# Fitting a nanobody to an Orbiliaceae metalloproteinase

How does a binder grip a surface that mixes acidic, basic and neutral polar groups? Each charge it covers needs a partner to replace lost water. Here the binder is a nanobody, and the target is an extracellular metalloproteinase from Orbiliaceae, possibly a single domain of it.

Target: MSFSWRINVTVVNNSESDMHYENCSPQVMHHDDPPTVPKGSKKTFIVSFSGADVGDHYIQYSHSGESVRLYFQSKRSTNSPITTNDPENDRRIRSSSNSGPGVYDRSVEYHVAEGLHKG

Starting nanobody: EVQLVESGGGVVQPGGSLRLSCVASRIITDINSFAWYRQTPGNQRDWLATIGYGDRTSYADSVKGRFTVSRDNAKNTVYLQMNSLRPEDTALYYCRDNDDQYWGQGTLVTVSS

Here is the predicted structure of the unmutated complex.
């Protein structure tokens, strides 16, 4: 039962503002802070967390004077996928997950659009 | 509700220095994330610096090497040390609590000869 997930996170910034890393849920570990994602660009980085830390996790970025949370969910078993979800159903985000290399490697991808809060 | 009060702005000549302070109404710990932004009229707020988890810092390219963000958790205060100031640094400077997602009122910095 002692393993760590290695998550390859891709953030695609389709908004009008740069996205700057703010924080993450306490269980998510990273050697270096997730990078700034300039408007119109994408970045890929790695985070990890213990296989014992099941549930929802997030990475939070600035977004056009507000914040966005990029959620992903884990299970204790390596036979279960890492899934992306948004408990708040944020319409700015489209997300997916894929198998990564190796048993404990996974990939998640987020496409972040400009907000529609007026509309 | 968190309140953030910036201070330390003023008028300074090019090449000068200022230290901005941001006093929070809540307890600050090393797990909290705070950022400094600045804004000129008619423009969006520009990110400058973040101090976050474990006192890790990051900076916008435009200020890297000239500005230093720090904090004194015993005083519930975040600082921005600004050195080698230039006329283009003239702006309203804001502190942001990234955890609770609040902004301060801003403090004005004018760099003029």
């Amino acid at each position: 039962m002692s393993f760590s997930w290695r998550i390859n996170v891709t953030v695609v910034n389709n908004s009008e503002s740069d996205m700057h890393y703010e924080n993450c849920s306490p269980q998510v570990m990273h050697h270096d802070d997730p990078p700034t994602v300039p408007k119109g660009s994408k970045k890929t980085f790695i985070v990890s967390f213990s296989g014992a830390d099941v549930g929802d996790h997030y990475i939070q970025y600035s977004h056009s004077g507000e914040s966005v949370r990029l959620y992903f969910q884990s299970k204790r078993s390596t036979n279960s996928p890492i899934t992306t979800n948004d408990p708040e159903n944020d319409r700015r985000i489209r997300s997916s997950s894929n198998s990564g290399p190796g048993v404990y490697d996974r990939s998640v991808e987020y496409h972040v659009a400009e907000g529609l809060h007026k509309g | 509700e968190v309140q953030l009060v910036e201070s330390g702005g003023g008028v300074v000549q090019p090449g000068g220095s200022l230290r901005l302070s941001c006093v929070a109404s809540r307890i600050i710990t090393d797990i909290n994330s705070f950022a400094w932004y600045r804004q000129t009229p008619g423009n969006q707020r520009d990110w400058l610096a973040t101090i976050g988890y474990g006192d890790r810092t990051s900076y916008a390219d435009s200020v890297k090497g000239r500005f230093t963000v720090s904090r004194d958790n015993a005083k519930n205060t975040v600082y921005l040390q600004m050195n080698s100031l230039r006329p283009e640094d003239t702006a309203l400077y804001y502190c942001r609590d990234n955890d609770d997602q609040y902004w301060g009122q801003g403090t004005l910095v004018t760099v003029s000869s």

Nothing here is measured: all structures and binding effects are computed. Numbering runs sequentially along each chain, rather than by an antibody scheme.

The site spans target strands carrying E22, N23, Q60, S67 and R69, and loops carrying Y21, D33 and E88. Every change is to the binder and is compared with the working design, the best so far.

## N98L and Q101E

How do N98L and Q101E affect the bound state?

Prediction: It is greatly destabilised. In CDR3, N98 rests against target E22 and hydrogen-bonds through its backbone to target Q60, while Q101 touches target S67. The variant has no reliable pose, and neither change can be blamed alone.

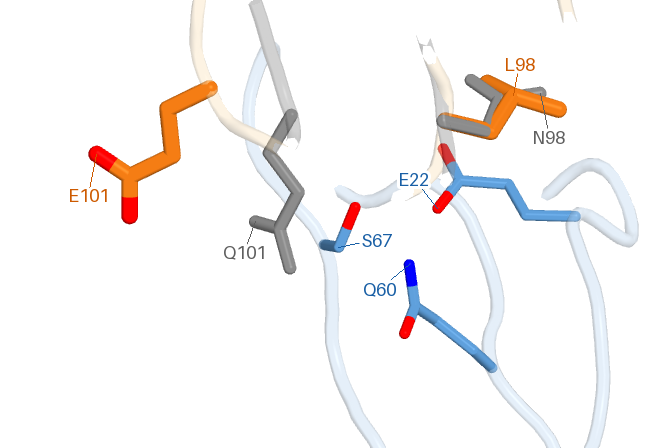
N98L and Q101E overlaid on the earlier pose near target E22, Q60 and S67, with old side chains gray, new ones orange and target residues blue. Dashes in these pictures mark polar contacts in a single prediction; a bond that most other predictions lack is treated as absent in the text.

## N98P

Would N98P outcompete the working design?

Prediction: No, it would plausibly lose badly. No dependable pose emerges. Proline removes the side-chain amide and constrains the backbone, either of which could disturb the fit at target E22 and Q60.

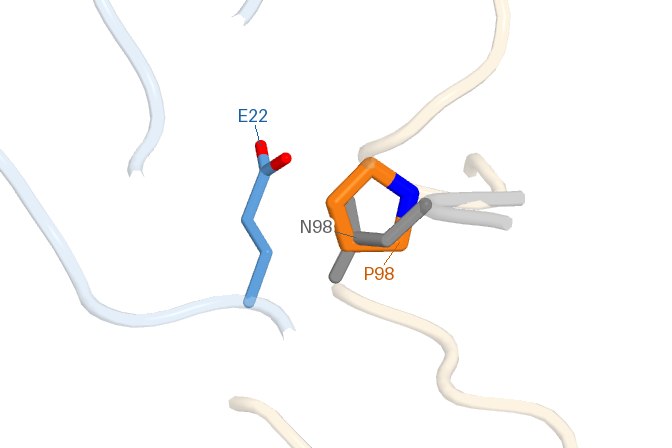
N98P overlaid on the earlier pose near target E22.

## Y53F and R56Y

Do Y53F and R56Y leave binding better or worse?

Prediction: Much worse, with an uncertain pose. In CDR2, Y53 has no lasting target contact, but R56 forms a salt bridge with target D33. Neutral tyrosine cannot replace that pairing, a likely but unisolated cause.

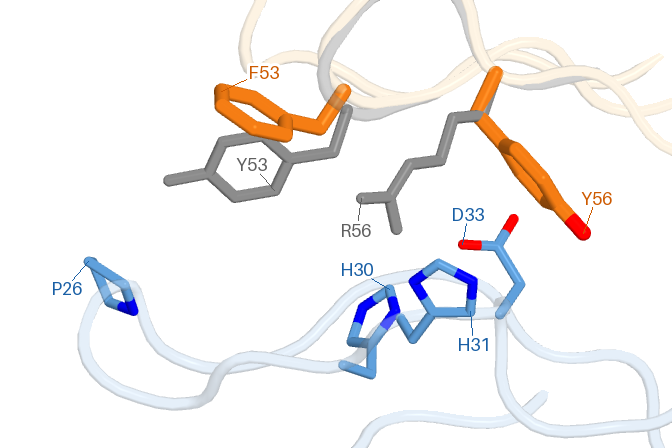
Y53F and R56Y overlaid on the earlier pose near target H30 and D33.

## Y53Q and N98D

Suppose Y53Q and N98D are introduced. What happens to binding?

Prediction: It falls sharply, and no pose is convincing. Aspartate keeps asparagine's shape but may be repelled by target E22. Y53Q could also contribute.

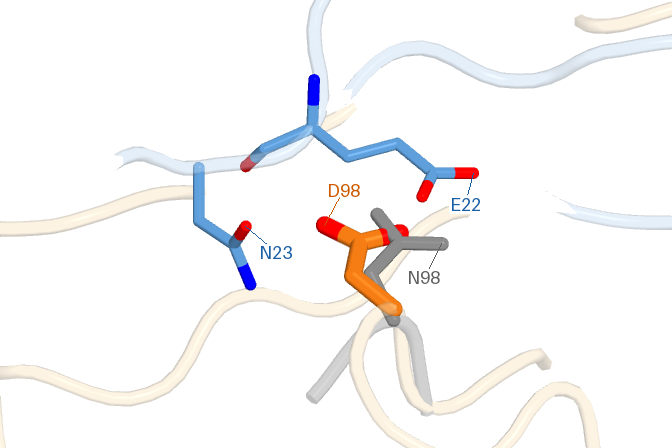
N98D overlaid on the earlier pose near target E22 and N23.

## G52I and Q101R

Is binding lost with G52I and Q101R?

Prediction: No, it is gained. I52 in CDR2 packs against target Y21, where glycine made no steady contact. R101 retains the contact with target S67 and forms a salt bridge with target E88, though it lies against the like-charged target R69. Binder Y37 and R96 also gain polar contacts with target E22 and E66, respectively. Either change may help, and both enter the working design.

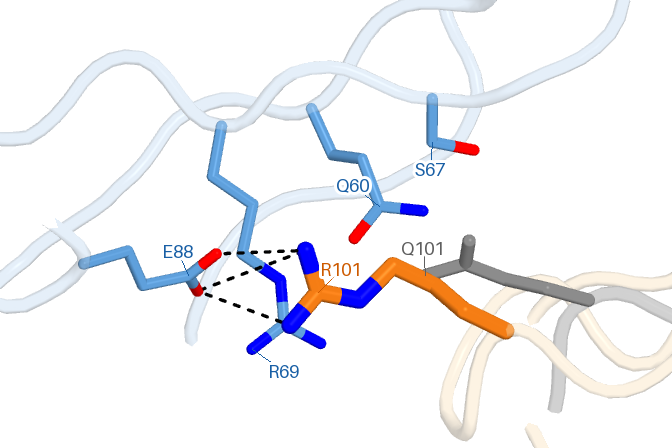
Q101R with target S67, R69 and E88.

## T50N

Would T50N hurt binding?

Prediction: No, it should help. T50 in CDR2 only grazes target Y21, whereas asparagine's amide hydrogen-bonds to that residue's backbone. This, with new I52 packing on target E22, apparently outweighs losing the recent Y37 and R96 polar contacts and R101's contact with target S67. T50N is kept.

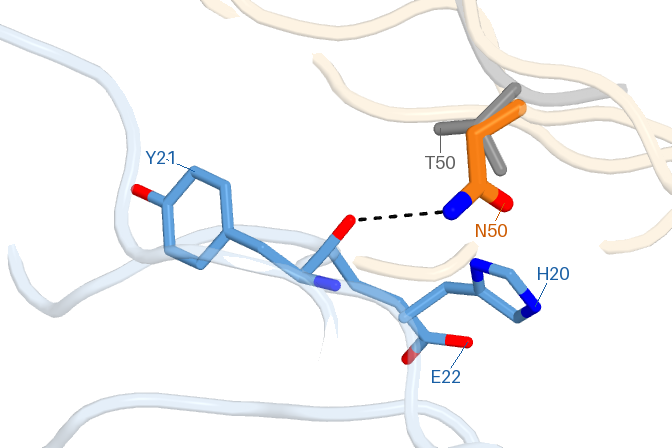
T50N with target H20, Y21 and E22.

## N98T

What does N98T do to the bound state?

Prediction: It strongly destabilises it, leaving the pose unresolved. Threonine is polar but shorter and branched, so polarity alone seems insufficient beside target E22.

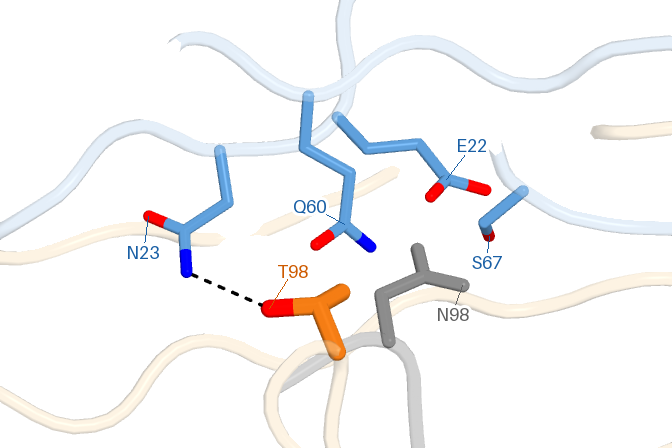
N98T with target E22, N23 and Q60.

## R56Y and D99H

Would R56Y with D99H outcompete the working design?

Prediction: No, it would likely fall far behind. The pair removes the charge facing target D33 and the CDR3 carboxylate that hydrogen-bonds to target N23. With no trustworthy pose, their effects cannot be separated.

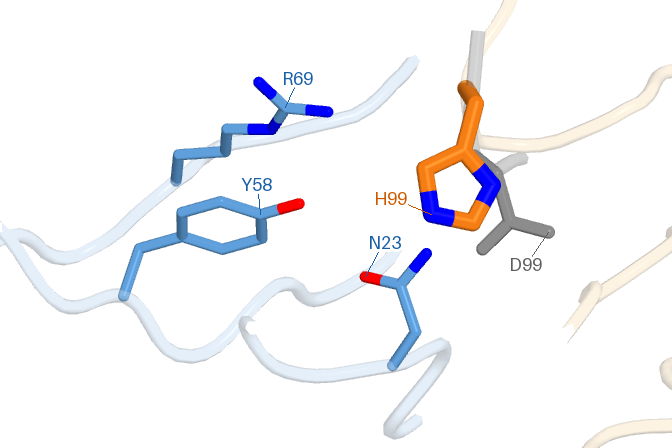
D99H overlaid on the earlier pose near target N23 and R69.

## R56M

With R56M, does the nanobody hold the target more or less tightly than the working design does?

Prediction: Far less tightly, and without a settled pose. Methionine is long and flexible like arginine but uncharged, suggesting that packing alone does not satisfy target D33.

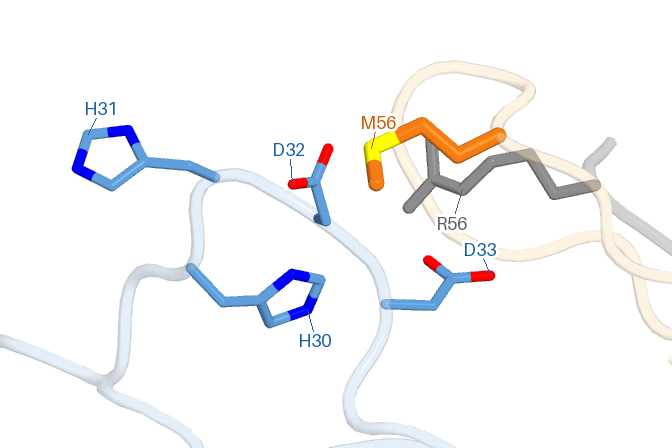
R56M with target H30, D32 and D33.

## R56T

What happens to binding with R56T?

Prediction: It drops steeply, and the pose is again doubtful. Threonine offers a hydroxyl, but presumably lacks the reach and charge that target D33 requires.

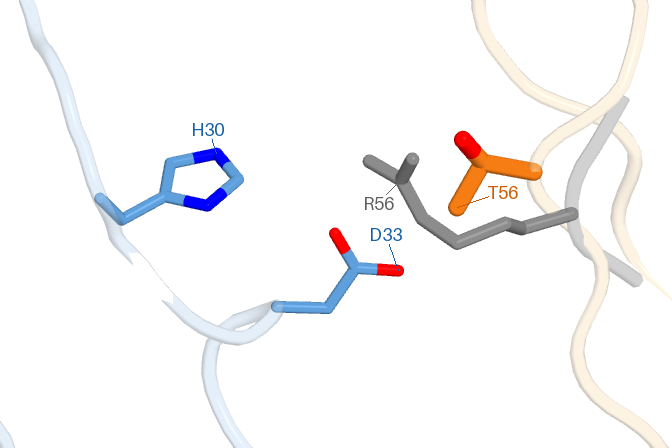
R56T with target H30 and D33.

## I52D and N98F

Is binding lost with I52D and N98F?

Prediction: Yes, it declines heavily. An acid replaces the isoleucine lying against target Y21 and E22, and a bulky ring replaces N98's amide. Repulsion and crowding are both plausible, but no firm pose distinguishes them.

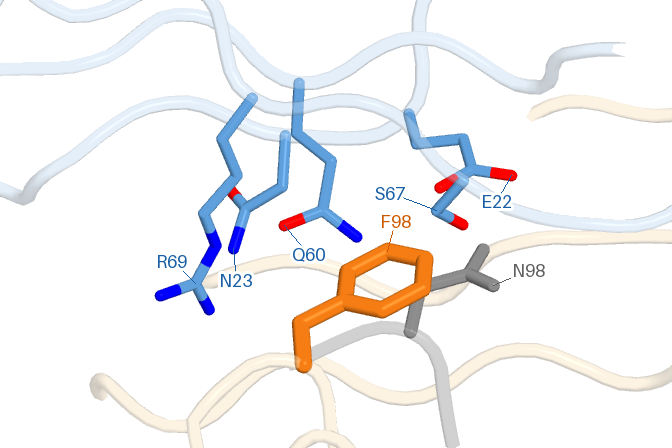
N98F with target E22, N23 and Q60.

## I31R and Y53G

Would I31R and Y53G hurt binding?

Prediction: No, they should improve it. Unlike I31, R31 in CDR1 engages the target, packing against P26 and hydrogen-bonding through its own backbone to N23. Position 53 still makes no steady contact, though glycine may let CDR2 adjust. N50's bond moves to the target E22 backbone, I52 shifts from target E22 to N23, and Y37 regains its bond to target E22. Both changes carry forward and share the credit.

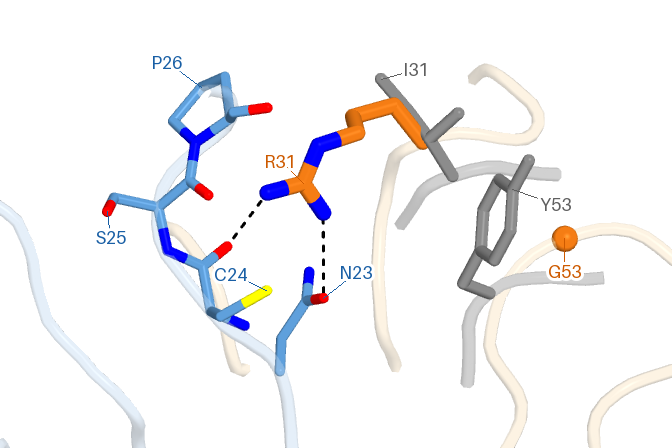
I31R and Y53G with target N23, S25 and P26.

## R31T and R56Y

How does the bound state respond to R31T and R56Y?

Prediction: It is severely destabilised, with no credible pose. The arginines facing target P26 and D33 both go. Earlier results make losing R56 a sufficient explanation, though R31T may add to it.

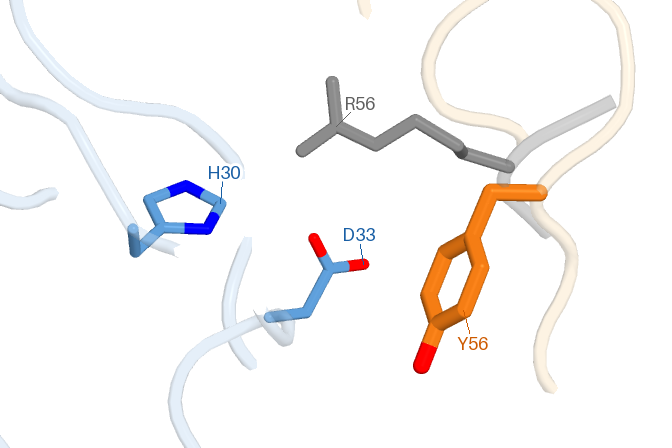
R56Y with target H30 and D33.

## S33P

Would S33P outcompete the working design?

Prediction: No, it would probably lose by a wide margin. Proline still touches target N23, but this CDR1 position loses serine's hydrogen bond to the target E22 backbone. That bond appears important, although proline may also strain the loop.

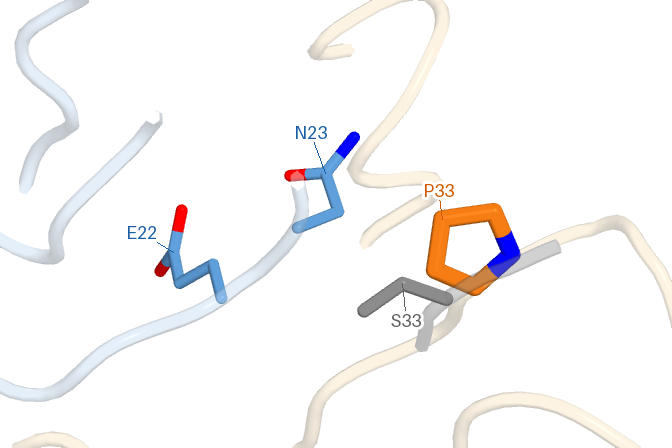
S33P with target E22 and N23.

## R31N and N50F

Is binding better or worse with R31N and N50F?

Prediction: Much worse. N31 keeps the backbone bond to target N23 but loses target P26. F50 packs against target Y21 and E22 without N50's hydrogen bond. Framework Y37 loses target E22, G65 and E66, while W103 picks up target G65. The new packing seems poor compensation.

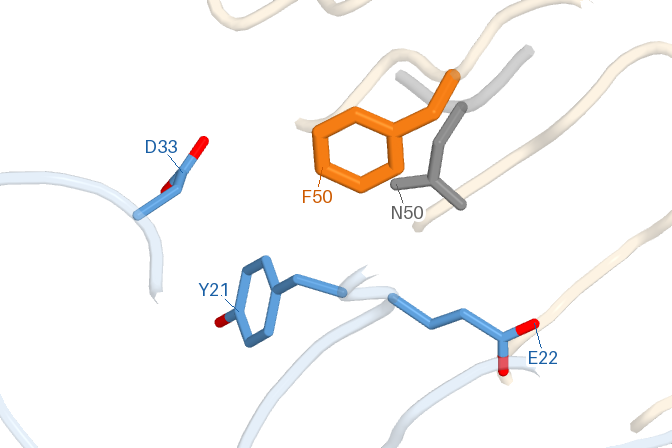
N50F with target Y21 and E22.

## N50Y and R101W

If N50Y and R101W are introduced, what happens to binding?

Prediction: It decreases greatly, and the pose becomes unreliable. Large rings replace the amide bonded to target E22 and the charge paired with target E88. Either could be responsible.

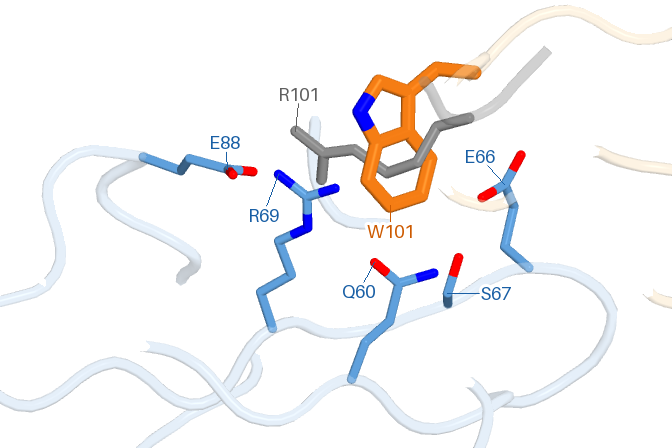
R101W overlaid on the earlier pose near target R69 and E88.

## R96A and N98W

Is binding lost with R96A and N98W?

Prediction: Yes, substantially, with no clear pose. Alanine cannot reproduce CDR3 R96's salt bridge to target E66 or hydrogen bond to target S67. Tryptophan may also crowd target E22.

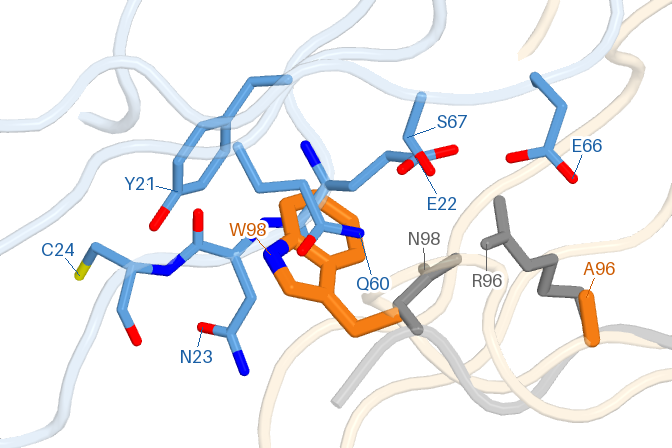
R96A and N98W overlaid on the earlier pose near target E22, E66 and S67.

## R31K and R101K

Would R31K and R101K hurt binding?

Prediction: Yes, they should weaken it. K31 keeps the bond to target N23 but loses target P26. K101 loses the salt bridge to target E88 while staying near positive target R69. Y37's contacts also go, although R96 gains a bridge to target E22 and N50 a bond to target Y21. Arginine's reach and flat guanidinium probably matter at one or both positions.

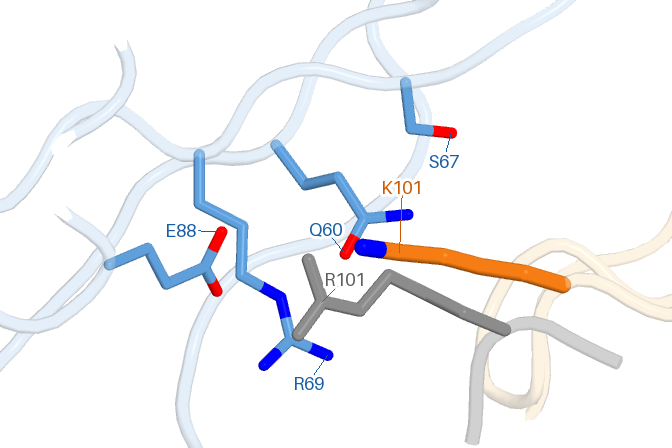
R101K with target R69 and E88.

## R31G and S33T

What is the effect of R31G and S33T on the bound state?

Prediction: It is strongly destabilised. G31 makes no steady contact. T33 touches target N23 but, despite its hydroxyl, misses the target E22 backbone, suggesting that geometry matters. Framework contacts with target G65 and E66 are also lost, and a new N50 bond to target Y21 apparently cannot compensate.

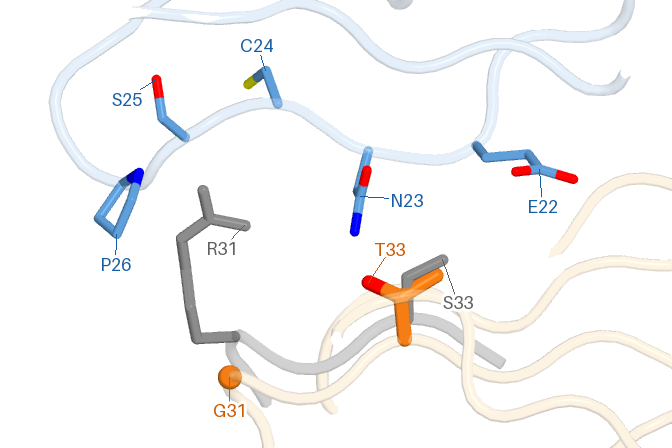
R31G and S33T with target E22, N23 and P26.

## What this target wants

The best design carries I31R, T50N, G52I, Y53G and Q101R. It is predicted to bind far better than the starting nanobody, with a confidently modelled interface.

Final nanobody: EVQLVESGGGVVQPGGSLRLSCVASRIITDRNSFAWYRQTPGNQRDWLANIIGGDRTSYADSVKGRFTVSRDNAKNTVYLQMNSLRPEDTALYYCRDNDDRYWGQGTLVTVSS

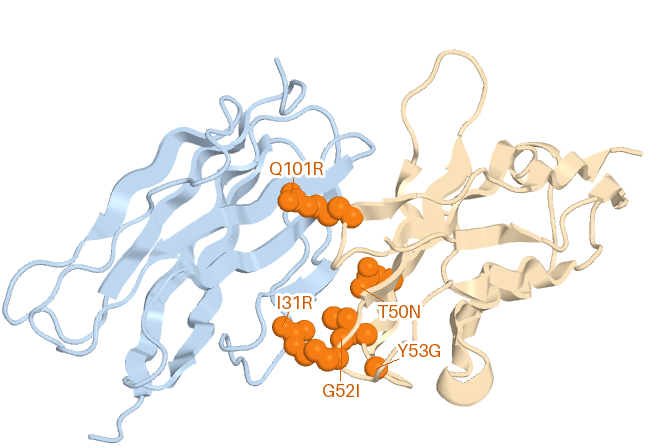
The final complex, with the target pale blue, the binder pale orange and side chains differing from the start as orange spheres.

The predictions favor compact polar side chains around target Y21 to N23: binder S33, N50 and N98, each supported by single changes. I52 adds hydrophobic packing there, D99 bonds to target N23, and framework Y37 links target E22, G65 and E66.

They also favor arginines, most clearly binder R56 opposite target D33. R96 pairs with target E66, R101 with target E88, and R31 packs against target P26, though these three, like I52 and D99, are only changed in pairs.

The predictions argue against neutral residues at binder position 56, proline at 33 and any tested replacement of N98. Paired changes also caution against aromatics at 50 and against assuming that lysine can stand in for arginine, or threonine for serine.